Researcher: This site asks a binder to satisfy exposed backbone, acidic side chains and hydrophobic patches all at once. The target is a transposase IS66 zinc-finger binding domain-containing protein from an unclassified Pseudovibrio, and the binder is a nanobody, numbered sequentially along its chain.

Target: MENRPVTLADLKELDAPVRAHCNNCQNADYVSTEGMPEDTIVIYIARKLRCSRCGSKDVTSRPCYQHMVPQHPQETSQR

Starting nanobody: DVQLQASGGGSVQAGGSLRLSCVASQNLDLLPILGWYRQVPGSQRERVALIVDDRTKYAGSVEGRFTISRDNAKNSIYLQMNNLKPEDSAVYYCRAGRSWSYWGQGTQVTVSS

A model of the two together, with the target as the first chain:
């Protein structure tokens, strides 16, 4: 068994979404993963994101195992 | 890095019980993914039981017979296996994680008819 980062395929099994967090303004929202390959590594998704509130690139992405946050419009942008 | 050590496997006759244990090197409060998987030689690894945060899932073939549990004070994950059948024979692996998945070494379970 090889330890590895969680992928989108893993999140399908785990029934969990991706959430992004801005380290500059603390904004957080769910990230649409539609169209992304299933082998996409969740923690690397943030490399293609900017915060929709402040425009910062200092964003992290992670699995969200507690799906209790109210629904928000998608905030993903790519550069 | 999280290290996992699985134990408790052995040989048992059909209808018997075993309890598997898996000790983690980190606080389980930091590891929302906790699970048990099994593999028979020549087959793909199969999910047996899974805790994701507060949600628990079982394979249909073990539901009602197996129970996954945790003891945070001991950093341990358990699999109680009751009414064992020959088809439950496999190497069992524990899993834990958050943004990474970590795997323990296997422990063999053998159920004879």
């Amino acid at each position: 068994m090889e330890n590895r980062p969680v992928t989108l395929a893993d999140l399908k099994e785990l029934d969990a979404p991706v959430r992004a967090h801005c380290n500059n303004c603390q904004n957080a929202d769910y990230v649409s993963t539609e169209g992304m390959p299933e082998d996409t590594i969740v923690i690397y998704i943030a490399r293609k994101l900017r915060c929709s509130r402040c425009g910062s690139k200092d964003v992290t992405s992670r699995p969200c195992y507690q799906h209790m946050v109210p629904q928000h419009p998608q905030e993903t942008s790519q550069r | 890095d999280v290290q996992l050590q699985a134990s408790g496997g052995g040989s048992v006759q059909a209808g018997g019980s075993l309890r598997l244990s898996c000790v983690a090197s980190q606080n389980l409060d930091l590891l929302p993914i906790l699970g048990w998987y099994r593999q028979v030689p020549g087959s793909q690894r199969e999910r047996v039981a899974l805790i994701v945060d507060d949600r628990t899932k079982y394979a249909g073939s073990v539901e009602g017979r197996f129970t996954i549990s945790r003891d945070n004070a001991k950093n341990s994950i358990y699999l109680q296996m009751n009414n064992l059948k020959p088809e439950d024979s496999a190497v069992y692996y524990c899993r834990a994680g958050r943004s990474w998945s970590y795997w323990g070494q296997g422990t063999q379970v053998t159920v004879s008819s």

Modeller: Every structure and binding effect here is predicted, not measured. Initially, the nanobody's CDR3 pairs with the target's N-terminal backbone and its Arg95 salt-bridges target Asp10 and Glu13, while CDR1 and CDR2 cover target Leu14 and Tyr65.

Researcher: What do the nanobody mutations Pro32→Asn + Ile33→Leu + Arg55→Val do?

Modeller: Computed binding goes down sharply. Originally, both CDR1 residues touch target Tyr65, Ile33 also meets Leu14, and Arg55 in CDR2 salt-bridges Asp15. The variant cannot be placed reliably, so its contacts are unknown and the starting design stays.

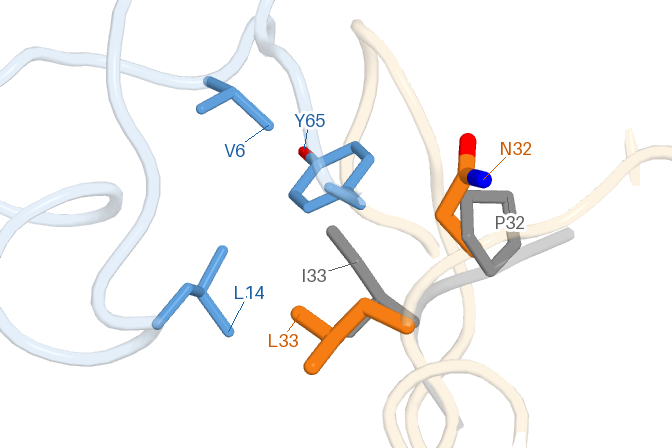
Ile33→Leu and Pro32→Asn overlaid on the earlier pose near target Leu14 and Tyr65, with old side chains gray, new ones orange and target residues blue. The close-ups each come from a single predicted structure, whose polar contacts are dashed; the description keeps to bonds found in a majority of the models.

Researcher: And Arg98→Ala + Ser99→Leu, in CDR3?

Modeller: That comes out ahead in the prediction and becomes the best design so far. Both positions keep their backbone hydrogen bonds, to target Tyr65 and Val6 respectively. Leu99 also reaches target Ile43, Arg62 and Pro63, plausibly burying surface that serine leaves open, though the mutations' contributions cannot be separated.

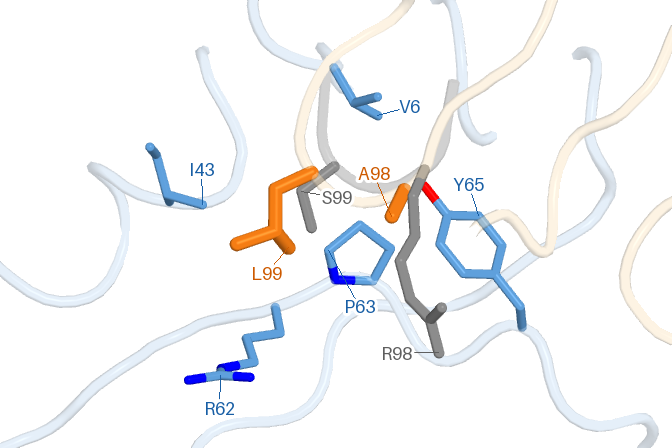
Ser99→Leu and Arg98→Ala with target Val6, Ile43, Arg62, Pro63 and Tyr65.

Researcher: What about Ile33→Pro + Leu50→Phe + Asp54→Gly?

Modeller: It is predicted to bind much worse. Pro33 loses target Leu14, and framework Tyr37 loses its hydrogen bond to target Glu13. Pro33 and Phe50 both gain target Met68, apparently poor compensation. Asp54 only grazed the target anyway.

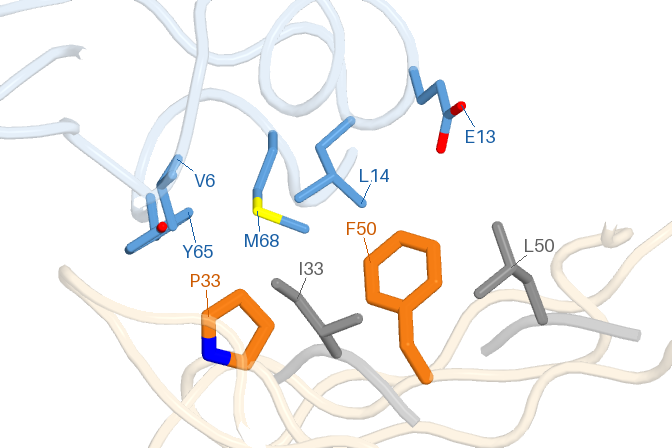
Ile33→Pro and Leu50→Phe with target Glu13, Leu14, Tyr65 and Met68.

Researcher: Leu28→Ile + Leu50→Met + Asp53→Tyr?

Modeller: This is a poorer predicted binder. In CDR2, Met50 only brushes target Leu14, where leucine sat firmly, which may loosen that hydrophobic patch. Tyr53 keeps aspartate's contacts with target Tyr65 and Gln66, and position 28 has no lasting contact.

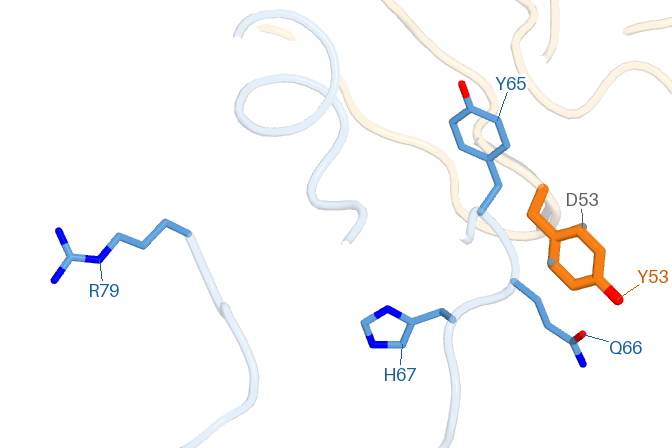
Asp53→Tyr with target Tyr65, Gln66 and His67.

Researcher: How does Asp29→Arg + Leu99→His fare?

Modeller: It is expected to reduce affinity. Position 29 stays off the interface, and His99 keeps leucine's partners. The contacts don't explain the drop, although a polar ring may suit target Ile43 less well.

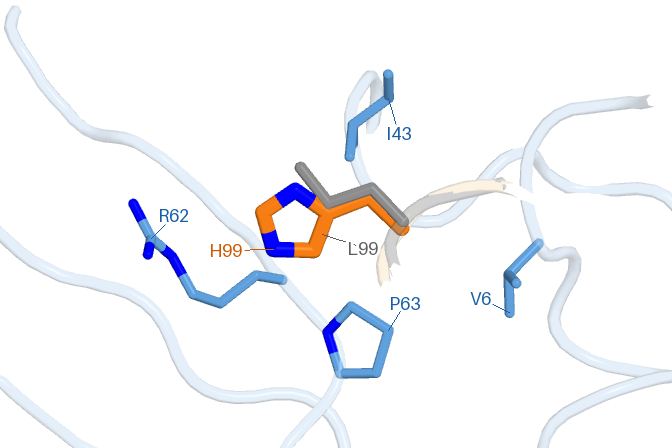
Leu99→His with target Val6, Ile43, Arg62 and Pro63.

Researcher: Leu31→Asp + Arg55→Tyr + Ser101→Glu?

Modeller: The design falls far behind in the prediction, with no dependable pose. Tyrosine cannot reproduce Arg55's salt bridge to target Asp15, and Glu101 adds charge where serine bonded to target Arg4's backbone. Leu31 had no stable contact. Any of the three could contribute.

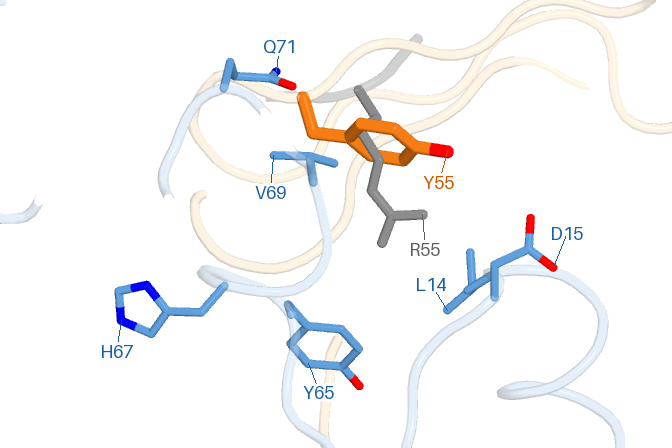
Arg55→Tyr with target Asp15, Tyr65 and His67.

Researcher: What happens with Lys57→Tyr + Ala98→Leu?

Modeller: Computed binding goes down. Tyr57 in CDR2 gives up lysine's hydrogen bond to the backbone of target Glu13. Leu98 adds side-chain contact with target Tyr65, but the pair brings no net benefit.

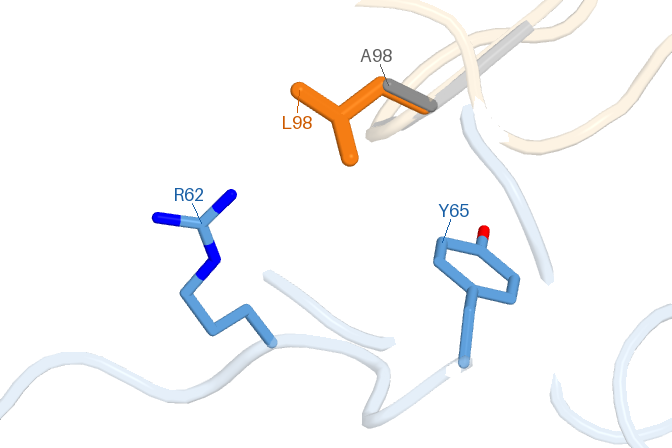
Ala98→Leu with target Arg62 and Tyr65.

Researcher: And Leu31→Glu + Tyr102→Leu?

Modeller: That is a much poorer predicted binder. Position 31 still has no steady partner, Leu102 touches target Asn3 as tyrosine did, and the nanobody's Arg55 leaves target His67. These small shifts hardly explain so large a loss.

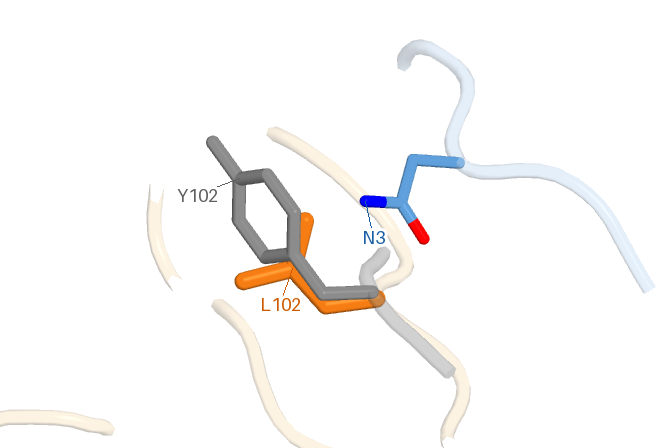
Tyr102→Leu with target Asn3.

Researcher: Pro32→Arg + Val52→Leu + Ser101→Thr?

Modeller: This is predicted to bind better and becomes the best design so far. Arg32 keeps target Tyr65, and Leu52 keeps Leu14 and Tyr65. Thr101 retains the backbone bond to target Arg4 and now also rests against that residue. Fuller packing may outweigh what goes: Arg55's bonds to target Asp15 and Leu99's contact with target Pro63. No single mutation can be credited.

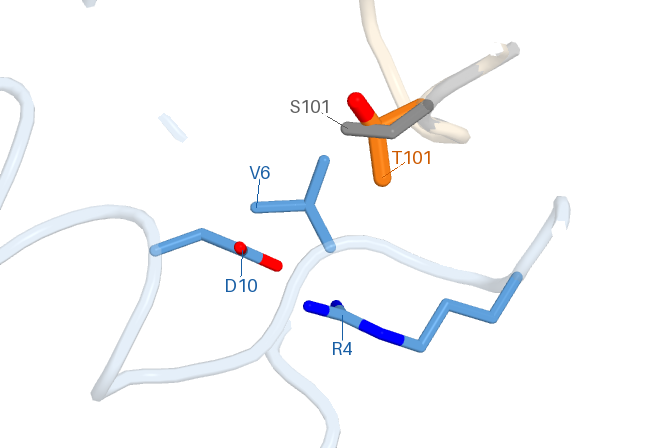
Ser101→Thr with target Arg4, Val6 and Asp10.

Researcher: From there, Ala98→Ile + Thr101→Val?

Modeller: Computed binding drops steeply. Ile98 leans on target Tyr65, while the nanobody's Arg32 and Asp53 lose that ring and Ile33 loses target Leu14. Bulk at 98 may displace the neighbouring loops. Val101 also lacks threonine's hydroxyl and shifts its side-chain contact from target Arg4 to Val6.

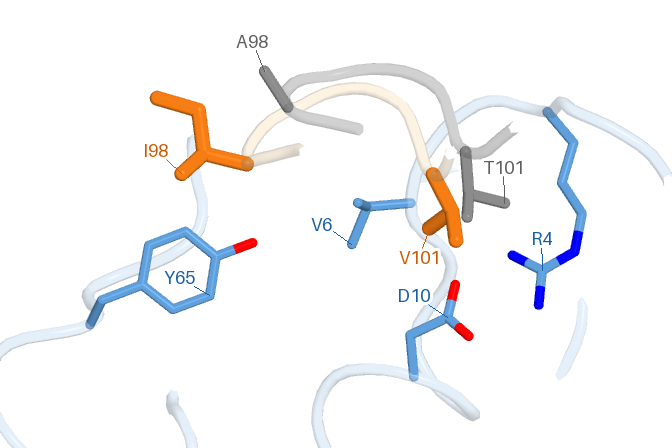
Thr101→Val and Ala98→Ile with target Arg4, Val6, Asp10 and Tyr65.

Researcher: What about Ile33→Glu + Leu99→Asp + Trp100→Phe?

Modeller: They are expected to reduce affinity greatly. Asp99 gains a salt bridge to target Arg62, but it and Glu33 put charges against hydrophobic target Ile43 and Leu14, probably at a cost in lost hydration. Phe100 trades target Asn3 for Ile43, and framework Arg47 loses its salt bridge to target Glu13.

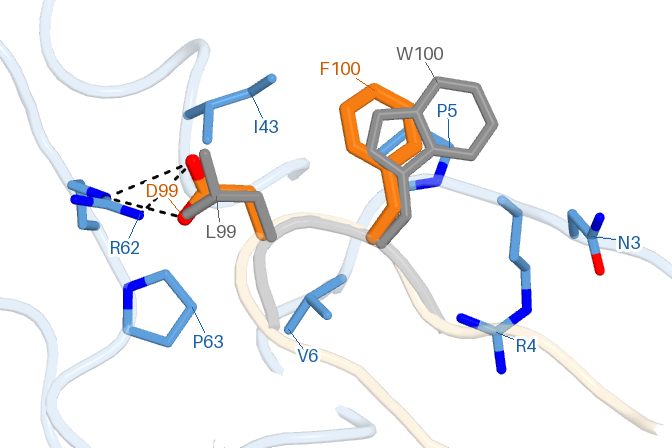
Leu99→Asp and Trp100→Phe with target Asn3, Pro5, Ile43 and Arg62.

Researcher: Leu50→Ile + Thr101→Arg?

Modeller: The pair comes out far behind in the prediction, and its placement is uncertain. Isoleucine may fit target Leu14 less well than leucine does, or arginine may be too long and too positive beside target Arg4.

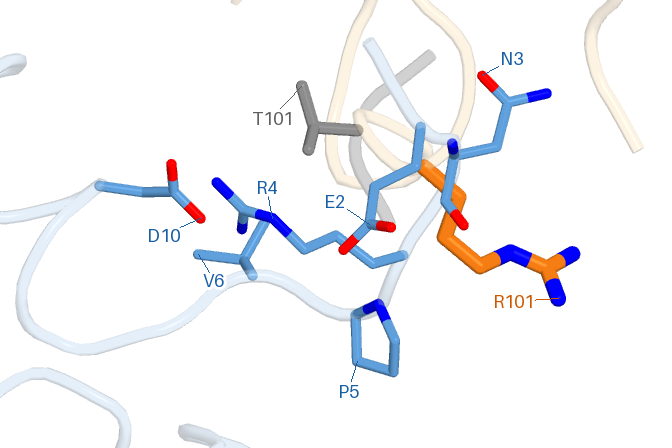
Thr101→Arg overlaid on the earlier pose near target Arg4, Val6 and Asp10.

Researcher: And Arg55→Asp + Arg95→Asn + Tyr102→Ser?

Modeller: Predicted binding is far worse, without a trustworthy pose. Neutral asparagine cannot replace Arg95's salt bridges to target Asp10 and Glu13, a likely cost. The side chains that met target His67 and Asn3 are replaced too.

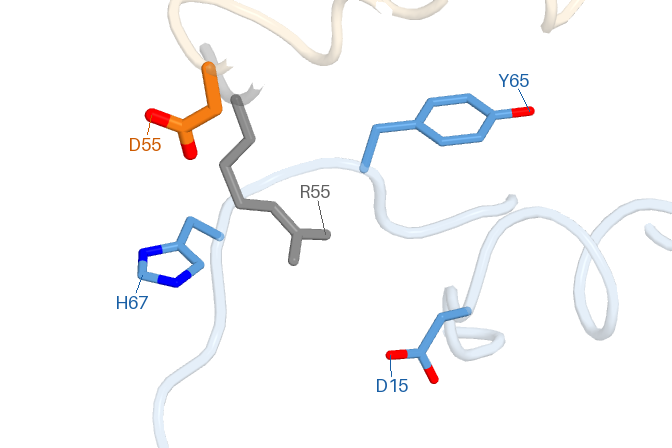
Arg55→Asp overlaid on the earlier pose near target Asp15, Tyr65 and His67.

Researcher: Asp53→Leu + Arg55→Ser + Arg95→Gly?

Modeller: This too is a far poorer predicted binder with no settled position. Glycine leaves the acidic pair without Arg95's charge, while the CDR2 mutations alter residues facing target Tyr65, Gln66 and His67.

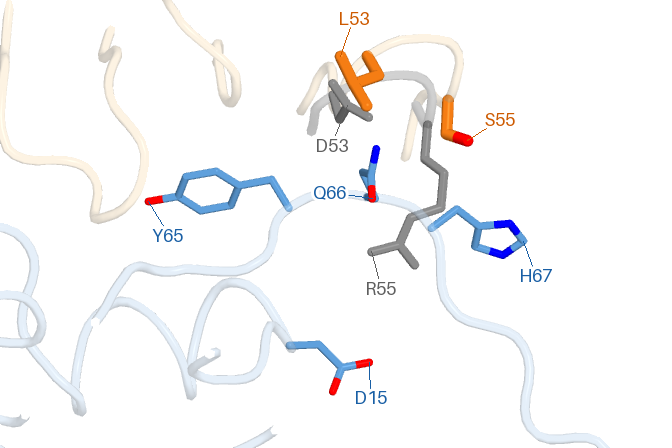
Asp53→Leu and Arg55→Ser overlaid on the earlier pose near target Tyr65, Gln66 and His67.

Researcher: How about Arg55→Val + Trp100→Pro + Thr101→Ser?

Modeller: Computed binding falls heavily, and no convincing complex emerges. Proline removes the large ring lying along target Asn3, Arg4 and Pro5, and may distort the paired backbone. Arg55 is also gone again, whereas serine at 101 was tolerated earlier.

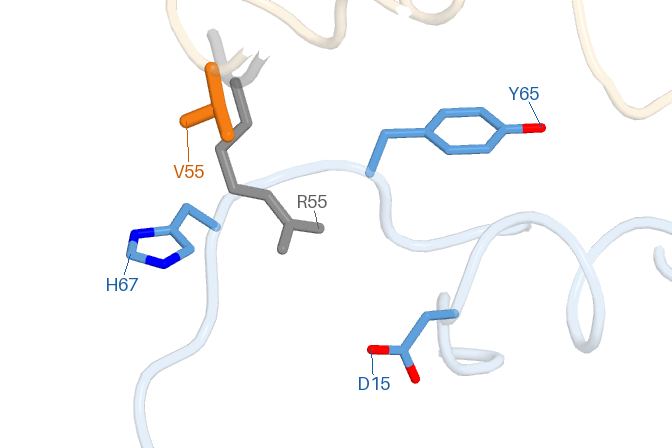
Arg55→Val overlaid on the earlier pose near target Asp15, Tyr65 and His67.

Researcher: Lys57→Ser + Ala98→Ser?

Modeller: Predicted binding is essentially unchanged, so the best design so far stays. By now Lys57 only skims target Leu14 and Asp15, leaving little to lose. Ser98 stays small and preserves the backbone bond to target Tyr65.

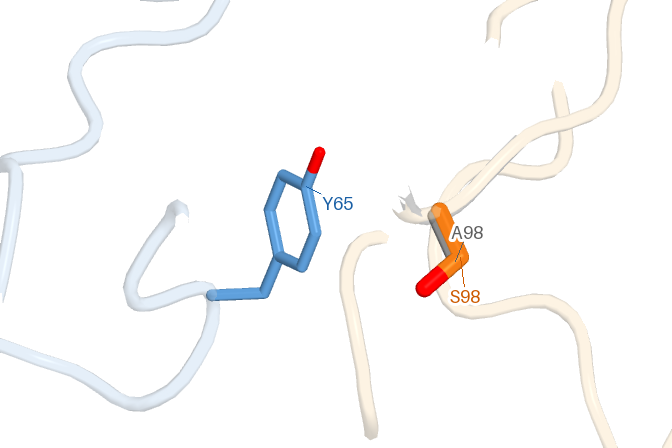
Ala98→Ser with target Tyr65.

Researcher: And Asp53→Tyr + Trp100→Gln + Thr101→Asp?

Modeller: The design is predicted to bind far worse. Tyr53 gains a hydrogen bond to target Gln66 and Asp101 a salt bridge to target Arg4. However, Asp101 also sits near target Asp10, and Gln100 retains only Pro5 of tryptophan's partners. Repulsion and lost packing plausibly outweigh the gains.

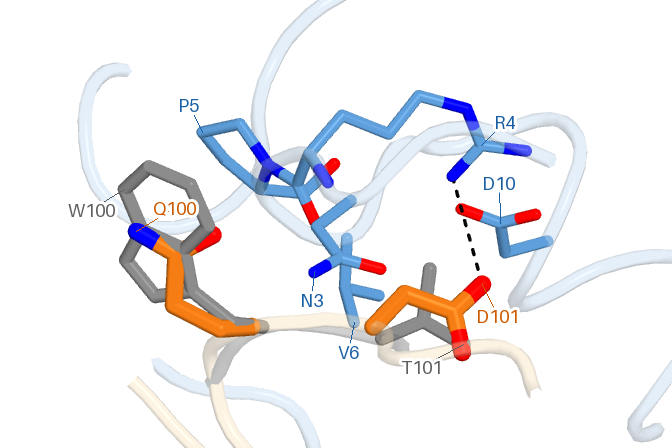
Thr101→Asp and Trp100→Gln with target Asn3, Arg4, Pro5 and Asp10.

Researcher: Which design is best overall?

Modeller: The one carrying Pro32→Arg + Val52→Leu + Arg98→Ala + Ser99→Leu + Ser101→Thr. It is predicted to bind far better than the start, with a confidently modelled interface.

Final nanobody: DVQLQASGGGSVQAGGSLRLSCVASQNLDLLRILGWYRQVPGSQRERVALILDDRTKYAGSVEGRFTISRDNAKNSIYLQMNNLKPEDSAVYYCRAGALWTYWGQGTQVTVSS

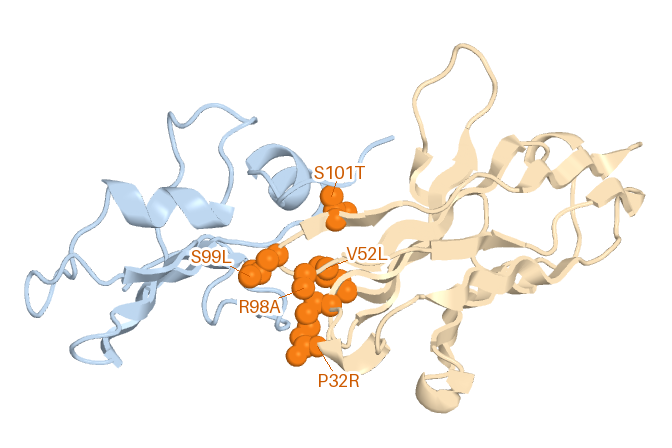
The whole final complex, with the target pale blue, the nanobody pale orange and side chains differing from the start as orange spheres.

Researcher: What does this target want from a binder?

Modeller: Mutations came in groups, so preferences at single positions are inferences. The predictions favor a CDR3 whose backbone pairs with target Arg4 and Val6, carrying a small residue at 98, leucine at 99, tryptophan at 100, threonine at 101 and tyrosine at 102. They favor aliphatic Ile33, Leu50 and Leu52 around target Leu14, with Arg32 and Asp53 against target Tyr65. The target's acidic Asp10 and Glu13 suit the nanobody's Arg95, with Tyr37 and Arg47 also holding Glu13, while framework Arg45, Tyr93 and Trp103 cover target Met1.

They disfavor charges against the hydrophobic patches or at 101, bulkier hydrophobic residues than alanine at 98, and replacing Arg55 or Arg95, which always accompanied an unreliable pose. A new salt bridge appears not to be worth disturbing the packing around it.